Client: The target is a STAS-like domain-containing protein from Comamonadaceae: MTTSTFEFHMGKLETKMATRPNGQAFLEDVLVALSLYEEVVIDFADRAPTPSFADQCLGSLAAQLGLTAFKQRVKLKNVSPSARPLVKHVILSRAAIVSPDTAYS

The starting antibody Fv, numbered sequentially along each chain, is: VH: QVQLQESGAELMKPGASVKLSCKTSGYTYTSLWIEWLKQRPGHGLEWVGEIYLSNGDTKYNEKFKGRATFTADTSSNMAYMQLSSLTTEDSAIYYCARGILYGINIFAYWGQGTSVTVSS VL: DIVMTQSPSSLSVSAGEKVTLSCKSSQSLLNSKNQNNYLAWYQQKPGQAPKLLIYGASTRQSGVPDRFTGSGSGTDFTLTISSVQAEDLAVYYCQNTISPVATFGAGTKLELK

Modelled complex:
């Protein structure tokens, strides 16, 4: 398998991983990278995103891709232990919302 | 919505120096590199170089090395380009721009351009 | 440096016509590992800064009308405007995006008859 990978190094950026506007801006950047690369890696550098940032970027991305494509195309590295439950919850809950069958809930 | 605002037109004499400014706002997680480009009528666009806004790291096109100097003021989101020893060949519109992604030379955001005219 | 060659240098068309602009690079812009072509197209209207239209040879930037289509691979690329509008009058530039030194073509000027 030949892959092309783009890496976001969140520790090198001066922008805080906080707020929905920043999360939306990052989502747009990830979508551009996905249009140019088969795989995207997000290196959190052991920093924790806020819930609003994580939901707006990772949650929305999972909702757009669905869980299968998300797991195939998006890799998360160095998520701080304290943030892993938030990140997992946001991805899994938002990927499920994409399904038409969830409309019966 | 990254925005870039450049300084106003400059009328210069040969041998002088000029300092152009570029203010950026509307930050995203894309590139923090500020790109400088030169456009002369009939010669298209030339990349002059770039400066990393947060730490001042620079890269220059060899064609402009020693003639262009980039600086930045991180607290005000300002980048500057100084051109020295001006000649009539430096008469051009100079743009600042930002890339769509870090490390990718796809210029998604542009300033309005600064006209520099060098004449006797 | 990668030399970018555009043709024609100018053309004049009627509104509603389909146009095709050519861009050729002196070196391949294809990344064989991901099969992406690192080429961008820009539109520059009189008195304005360039505007990004297409990147990755064929991906439209947000807000760009779907009448603009980029295609090609390797060293040969095209920009197609399926039905030219009055607001499409501009100079169009292609750019290599694979090299650390960005280089542009000389541009193609599009005029209406």
């Amino acid at each position: 398998m030949t892959t092309s990978t783009f890496e976001f190094h969140m520790g090198k950026l001066e922008t805080k991983m906080a707020t929905r506007p920043n999360g939306q801006a990052f989502l747009e950047d990830v979508l551009v990278a996905l249009s140019l690369y088969e795989e995207v890696v997000i290196d959190f550098a052991d920093r924790a995103p806020t819930p609003s940032f994580a939901d707006q970027c990772l949650g929305s991305l999972a909702a757009q891709l669905g869980l299968t494509a998300f797991k195939q195309r998006v890799k998360l590295k160095n998520v701080s232990p304290s943030a892993r439950p938030l990140v997992k919850h946001v991805i899994l809950s938002r990927a499920a919302i994409v399904s038409p069958d969830t409309a019966y809930s | 919505q990254v925005q870039l605002q450049e300084s106003g037109a400059e009328l210069m004499k040969p041998g002088a120096s000029v300092k152009l400014s570029c203010k950026t706002s509307g930050y995203t997680y894309t590139s923090l590199w500020i790109e400088w480009l030169k456009q002369r009528p009939g010669h298209g666009l030339e990349w002059v170089g770039e400066i990393y806004l947060s730490n001042g790291d620079t890269k220059y096109n060899e064609k402009f090395k020693g003639r262009a100097t980039f600086t930045a003021d991180t607290s005000s989101n300002m980048a500057y380009m100084q051109l020295s020893s001006l000649t009539t060949e430096d008469s051009a519109i100079y743009y600042c721009a930002r890339g769509i992604l870090y490390g990718i030379n796809i210029f998604a955001y542009w300033g309005q351009g600064t006209s520099v005219t060098v004449s006797s | 440096d990668i030399v970018m060659t555009q043709s024609p240098s100018s053309l004049s068309v009627s509104a509603g016509e389909k146009v095709t602009l050519s861009c050729k690079s002196s070196q391949s812009l294809l990344n064989s590992k991901n099969q992406n072509n690192y080429l961008a197209w820009y539109q520059q209207k009189p008195g304005q800064a360039p505007k990004l239209l297409i990147y990755g040879a064929s991906t439209r930037q947000s807000g760009v009308p779907d009448r603009f289509t980029g295609s090609g691979s390797g060293t040969d690329f095209t920009l197609t405007i399926s039905s030219v509008q009055a607001e499409d009058l501009a100079v169009y530039y292609c750019q290599n995006t694979i090299s650390p030194v960005a280089t542009f073509g000389a541009g193609t000027k599009l005029e209406l008859k």

Consultant: All structures and binding effects here are computed predictions, not measurements.

Client: The first step is heavy-chain Y27S with light-chain K33H. What happens?

Consultant: Y27, in CDR-H1, rests on target T15, while K33, in CDR-L1, grazes target T2 and T3. The pair is expected to hurt badly. No reliable complex emerges; losing the tyrosine's packing may contribute.

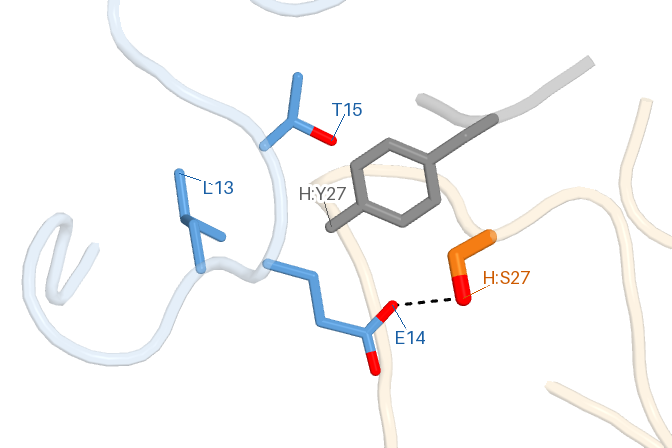
Heavy-chain Y27S near target L13, E14 and T15, with the old side chain gray, the new one orange and target residues blue. Only one of the repeated predictions is pictured each time, with dashes for its possible hydrogen bonds; the text follows the consensus of the predictions, so the two can differ.

Client: What about heavy-chain Y29T with light-chain N36K and T59N?

Consultant: Y29 lies against target M10, L13, T15, F26 and F53 and hydrogen-bonds to K16 and D29. N36 packs against target L36 and bonds to its backbone; T59 skims target S35. This is a better predicted binder and becomes the parent. T29 keeps target L13, F26 and a bond to D29, K36 bonds to the target S35 backbone, and N59 stays peripheral. New contacts with target M1 appear elsewhere, so a better overall fit may offset the lost ring.

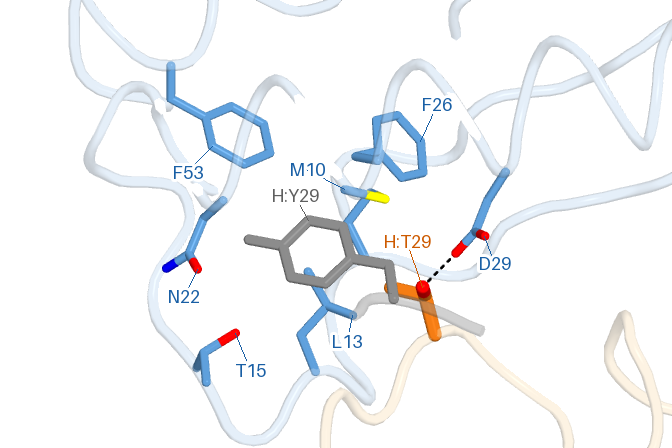
Heavy-chain Y29T among target M10, L13, F26 and D29.

Client: And heavy-chain S31E and L101S with light-chain Y38F?

Consultant: S31 has no steady contact. L101, in CDR-H3, nestles among target F6, F8, D29, V32 and A33; Y38 touches target M1 and L36, bonding to the latter's backbone. Predicted binding weakens sharply. The binder shifts, E31 finds no partner, F38 meets target L36 and Y37, and S101 keeps only D29. Serine probably leaves that hydrophobic patch unfilled.

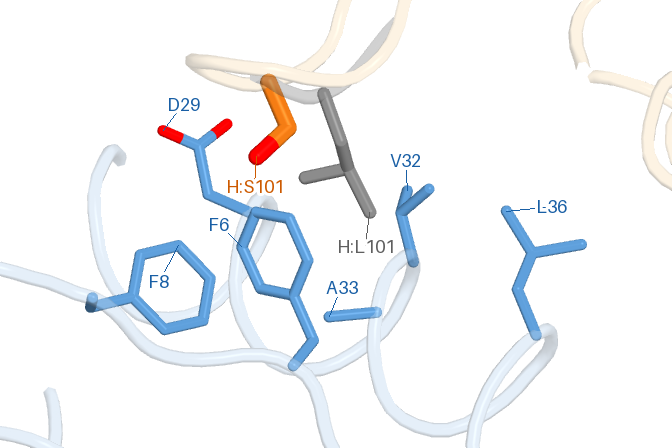
Heavy-chain L101S beside target F6, F8, V32 and A33.

Client: How about heavy-chain L101W and Y102V with light-chain N31Q?

Consultant: L101 fills that patch, Y102 brushes target F6 and K12, and N31 bonds to the target M1 backbone. The result is a far poorer predicted binder. Its placement is uncertain, and tryptophan may be too bulky for the leucine's space.

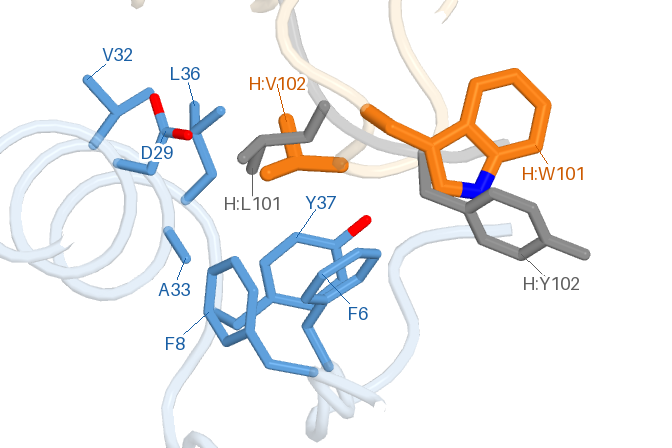
Heavy-chain L101W and Y102V near target F6, F8 and V32.

Client: Suppose we combine heavy-chain G99A and L101E with light-chain Y38F?

Consultant: G99 has no lasting contact, L101 sits by the target phenylalanines, and Y38 holds target M1 and L36. These edits are expected to hurt greatly. No dependable arrangement appears, plausibly because glutamate brings charge into a greasy patch beside acidic target D29.

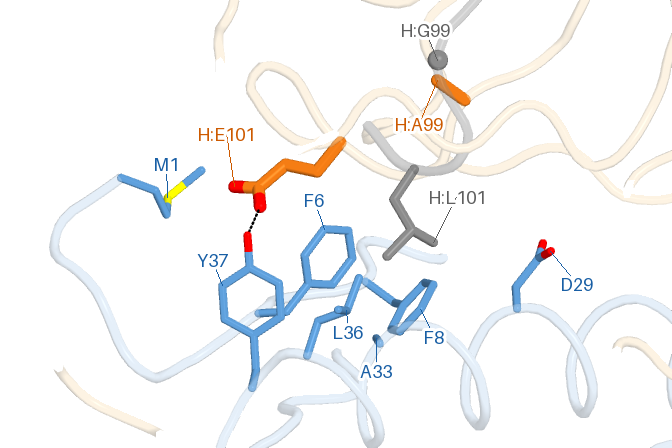
Heavy-chain L101E and G99A near target F6, F8 and D29.

Client: What do light-chain N31D, N34D and I98V do?

Consultant: N31 and I98 bond to the target M1 backbone; N34 bonds to the target L36 backbone and touches E38. The trio is predicted to weaken binding severely. The complex is unresolved, but aspartate cannot donate asparagine's side-chain hydrogen bonds and might repel target E38.

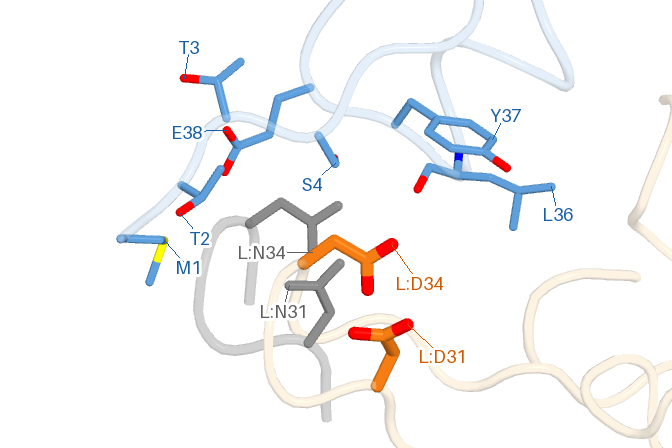
Light-chain N34D and N31D near target M1, L36 and E38.

Client: And heavy-chain L53V with light-chain Y38F?

Consultant: L53, in CDR-H2, makes no steady contact, while Y38 has its packing against target M1 and L36 and its backbone bond. This pair is expected to help, and both edits enter the parent. V53 stays off the target; F38 loses the bond but adds target Y37. A nonpolar ring may suit that surface, though neither edit is isolated. The earlier losses with Y38F thus more likely reflect its companion edits.

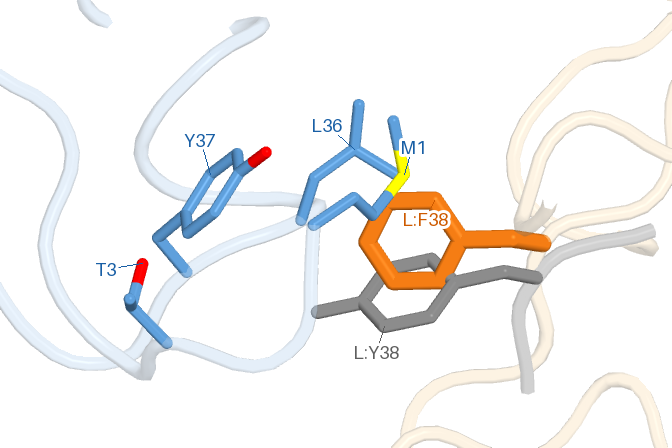
Light-chain Y38F beside target M1, L36 and Y37.

Client: Next, light-chain K33T, K36R and G56A?

Consultant: K33 skims target T2, S4 and E38; K36 leans on target L36, which G56 just reaches. This makes a much poorer predicted binder. T33 stays marginal, A56 packs against target L36, and R36 bonds to the target S35 backbone but approaches R73. Repulsion between the arginines may contribute, as may lost contacts from heavy-chain Y27 and light-chain Y55.

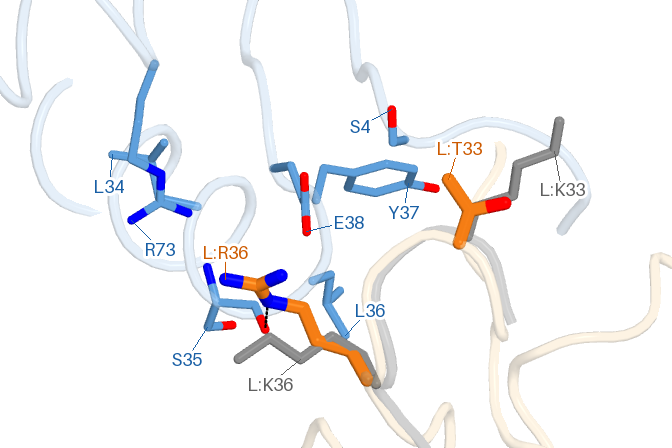
Light-chain K36R and K33T near target S35, L36, E38 and R73.

Client: What of heavy-chain Y102K with light-chain T97V and I98L?

Consultant: Y102 grazes target F6, I98 grazes target M1, and T97 has no steady partner. The edits are predicted to weaken binding. K102 still brushes F6, neither V97 nor L98 engages, and light-chain Y55 leaves target L36. These small changes offer no clear explanation.

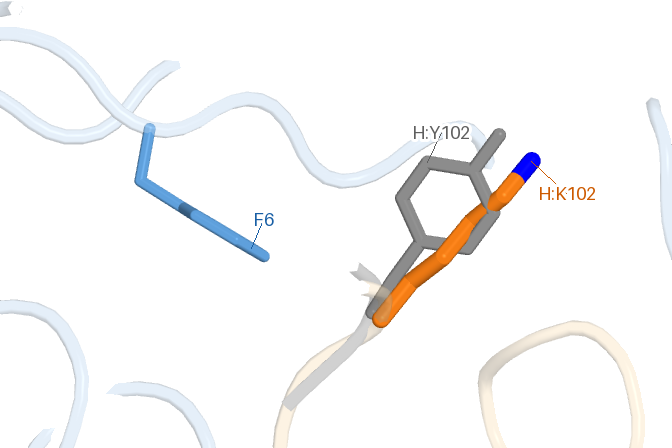
Heavy-chain Y102K beside target F6.

Client: How do heavy-chain T29Q and L101Y fare?

Consultant: T29 touches target L13 and F26 and bonds to D29; L101 occupies the hydrophobic patch. Together they are expected to hurt considerably. The model cannot settle on a complex. Tyrosine may crowd the patch, and glutamine may miss threonine's short bond.

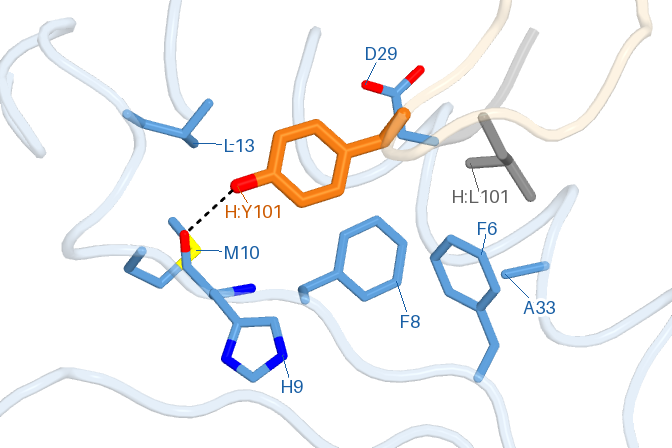
Heavy-chain L101Y near target F6, F8 and A33.

Client: And heavy-chain T29W and I104P with light-chain N31I?

Consultant: T29 holds target L13, F26 and D29, I104 lies against target M1, F6 and Y37, and N31 touches target T2 and bonds to the T3 backbone. Predicted binding is far weaker. No trustworthy structure results; lost hydrogen bonds or proline reshaping CDR-H3 could be responsible.

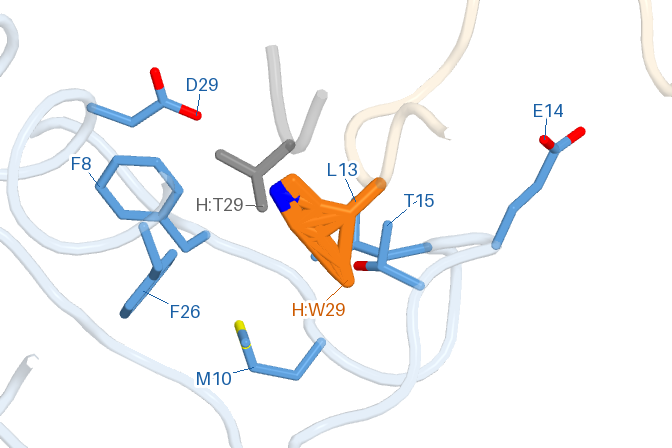
Heavy-chain T29W overlaid on the parent's pose near target L13, F26 and D29.

Client: What about heavy-chain L101E with light-chain N59S and I98L?

Consultant: L101 fills its patch, while N59 and I98 only skim target S35 and M1, respectively. The variant is a much poorer predicted binder. It has no convincing placement, and a second loss with E101, among different companions, suggests that the patch disfavors negative charge.

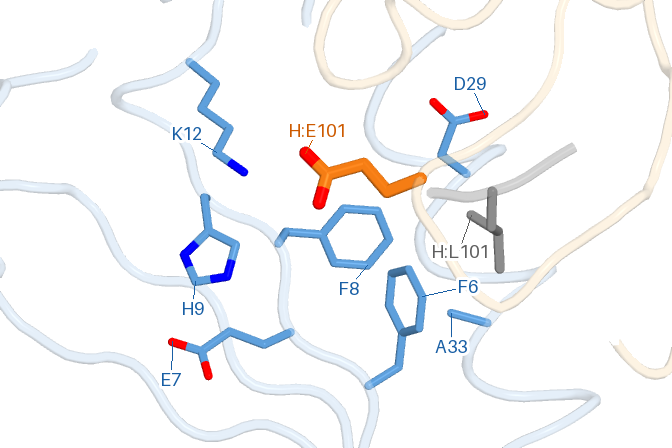
Heavy-chain L101E near target F6, F8 and D29.

Client: Then heavy-chain T29S and L32I?

Consultant: T29 has its contacts with target L13, F26 and D29, and L32 brushes target K12. This step is expected to hurt. I32 reaches target E14, while S29 retains F26 and the D29 bond but loses L13. Threonine's methyl may matter, although light-chain contacts with target T3 and Y37 also disappear.

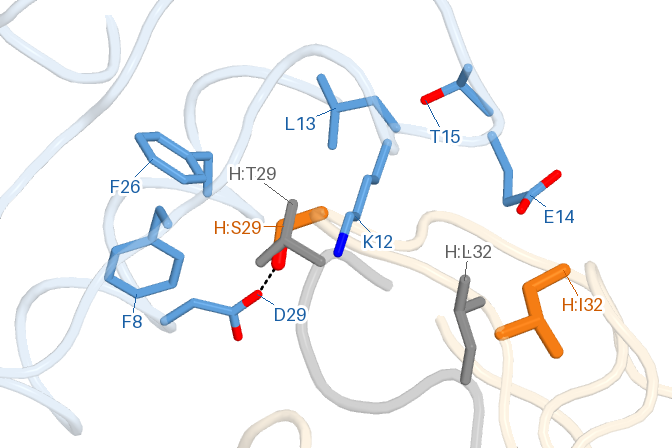
Heavy-chain T29S and L32I near target L13, E14, F26 and D29.

Client: What follows from heavy-chain I100P and Y102A with light-chain Q61Y?

Consultant: I100 rests on target V32, Y102 grazes target F6, and Q61, in CDR-L2, has no steady contact. The combination is predicted to strengthen binding and becomes the parent. P100 touches target D29 and V32, Y61 also covers V32, and A102 stays marginal. Heavy-chain T29 loses its D29 bond, but T28 gains one to target E14 and T30 meets target M10. Fuller coverage of V32 and a stiffer loop are plausible reasons, though the edits' shares are unknown.

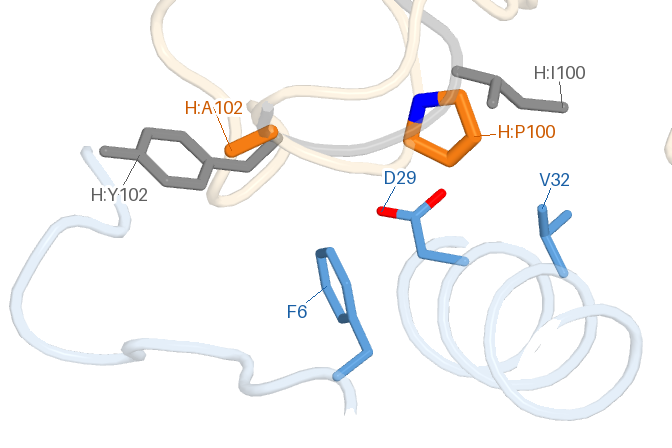
Heavy-chain I100P and Y102A near target F6, D29 and V32.

Client: And heavy-chain L101S and I106V with light-chain Q35K?

Consultant: L101 contacts target F6, F8, V32 and A33, I106 skims target V32 and L36, and Q35 has no steady partner. A large drop in binding is predicted. S101 keeps only the phenylalanines, V106 meets V32, and K35 stays free. Heavy-chain I104 gains packing, but the new target E14 and M10 contacts vanish. Again, serine seems an inadequate filler.

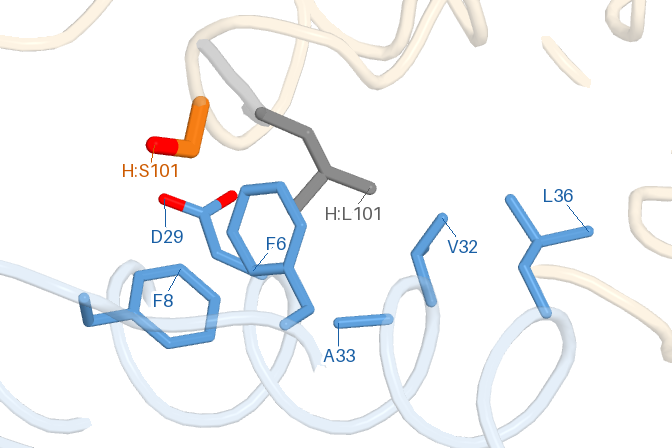
Heavy-chain L101S beside target F6, F8, V32 and A33.

Client: How about heavy-chain T29A, L32T and P100I?

Consultant: T29 now just brushes target L13 and D29, L32 leans on target E14, and P100 covers target D29 and V32. This is a poorer predicted binder. A29 meets target F26 and I100 keeps proline's partners, but T32 disengages, and heavy-chain T28 and T30 lose target E14 and M10. That loosening of CDR-H1 may explain it.

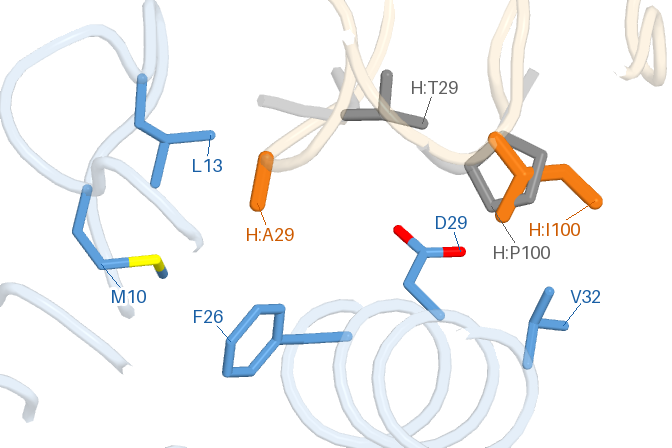
Heavy-chain T29A and P100I near target L13, F26, D29 and V32.

Client: And light-chain N34Y, Y55E and N59S?

Consultant: N34 bonds to the target L36 backbone. Framework residue Y55 packs against target V32 and S35 and bonds to S35, which N59 also touches. The edits are expected to hurt badly. No credible complex forms, perhaps because several contacts along one helix are disturbed together.

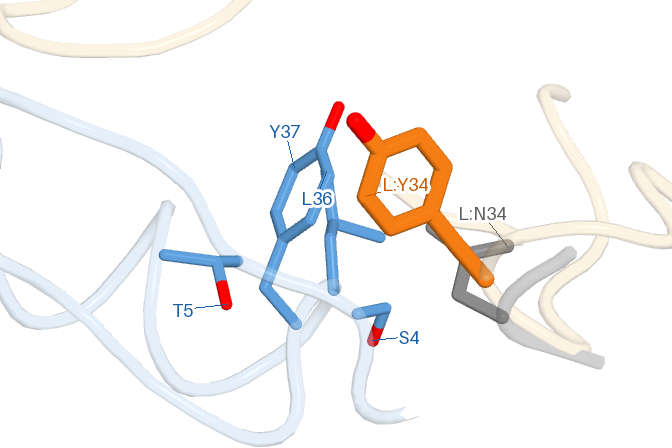
Light-chain N34Y overlaid on the parent's pose near target L36 and Y37.

Client: Which design comes out best?

Consultant: The current parent, a far better predicted binder than the start, with a confidently modelled interface. It carries heavy-chain Y29T, L53V, I100P and Y102A, and light-chain N36K, Y38F, T59N and Q61Y: VH: QVQLQESGAELMKPGASVKLSCKTSGYTTTSLWIEWLKQRPGHGLEWVGEIYVSNGDTKYNEKFKGRATFTADTSSNMAYMQLSSLTTEDSAIYYCARGPLAGINIFAYWGQGTSVTVSS VL: DIVMTQSPSSLSVSAGEKVTLSCKSSQSLLNSKNQKNFLAWYQQKPGQAPKLLIYGASNRYSGVPDRFTGSGSGTDFTLTISSVQAEDLAVYYCQNTISPVATFGAGTKLELK

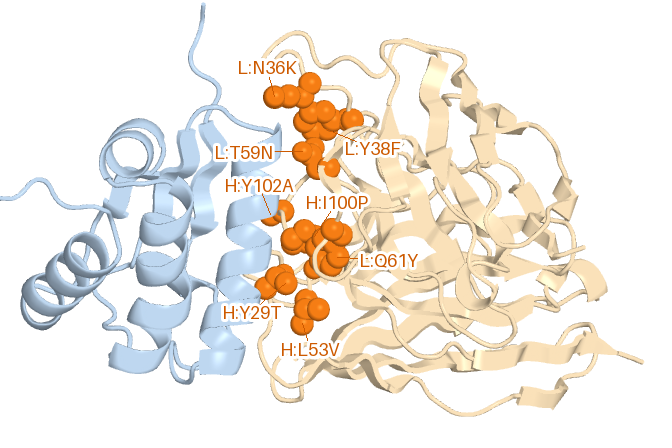
The whole final complex, with the target pale blue, the binder pale orange and side chains differing from the start as orange spheres.

Client: So what does this target want?

Consultant: The predictions favor a medium-sized hydrophobic side chain, leucine, at heavy-chain 101, against target F6, F8, V32 and A33. They favor covering the target's helix with rings: heavy-chain P100 and light-chain Y55 and Y61 on V32, and light-chain F38 on L36, alongside K36.

Polar partners line the edges. Heavy-chain T28 and R98 engage target E14, the arginine through a salt bridge, while Y52 bonds to target K12 and Y109 to target D29. Light-chain N34 bonds to the target L36 backbone, and S62 to target E28. Threonine is the favored choice at heavy-chain 29.

The predictions argue against serine, glutamate or large aromatics at heavy-chain 101, acids near target E38, arginine near target R73, and removing the tyrosines at heavy-chain 27 or light-chain 55. Every step combines edits, so these preferences are inferences, best supported at heavy-chain 101.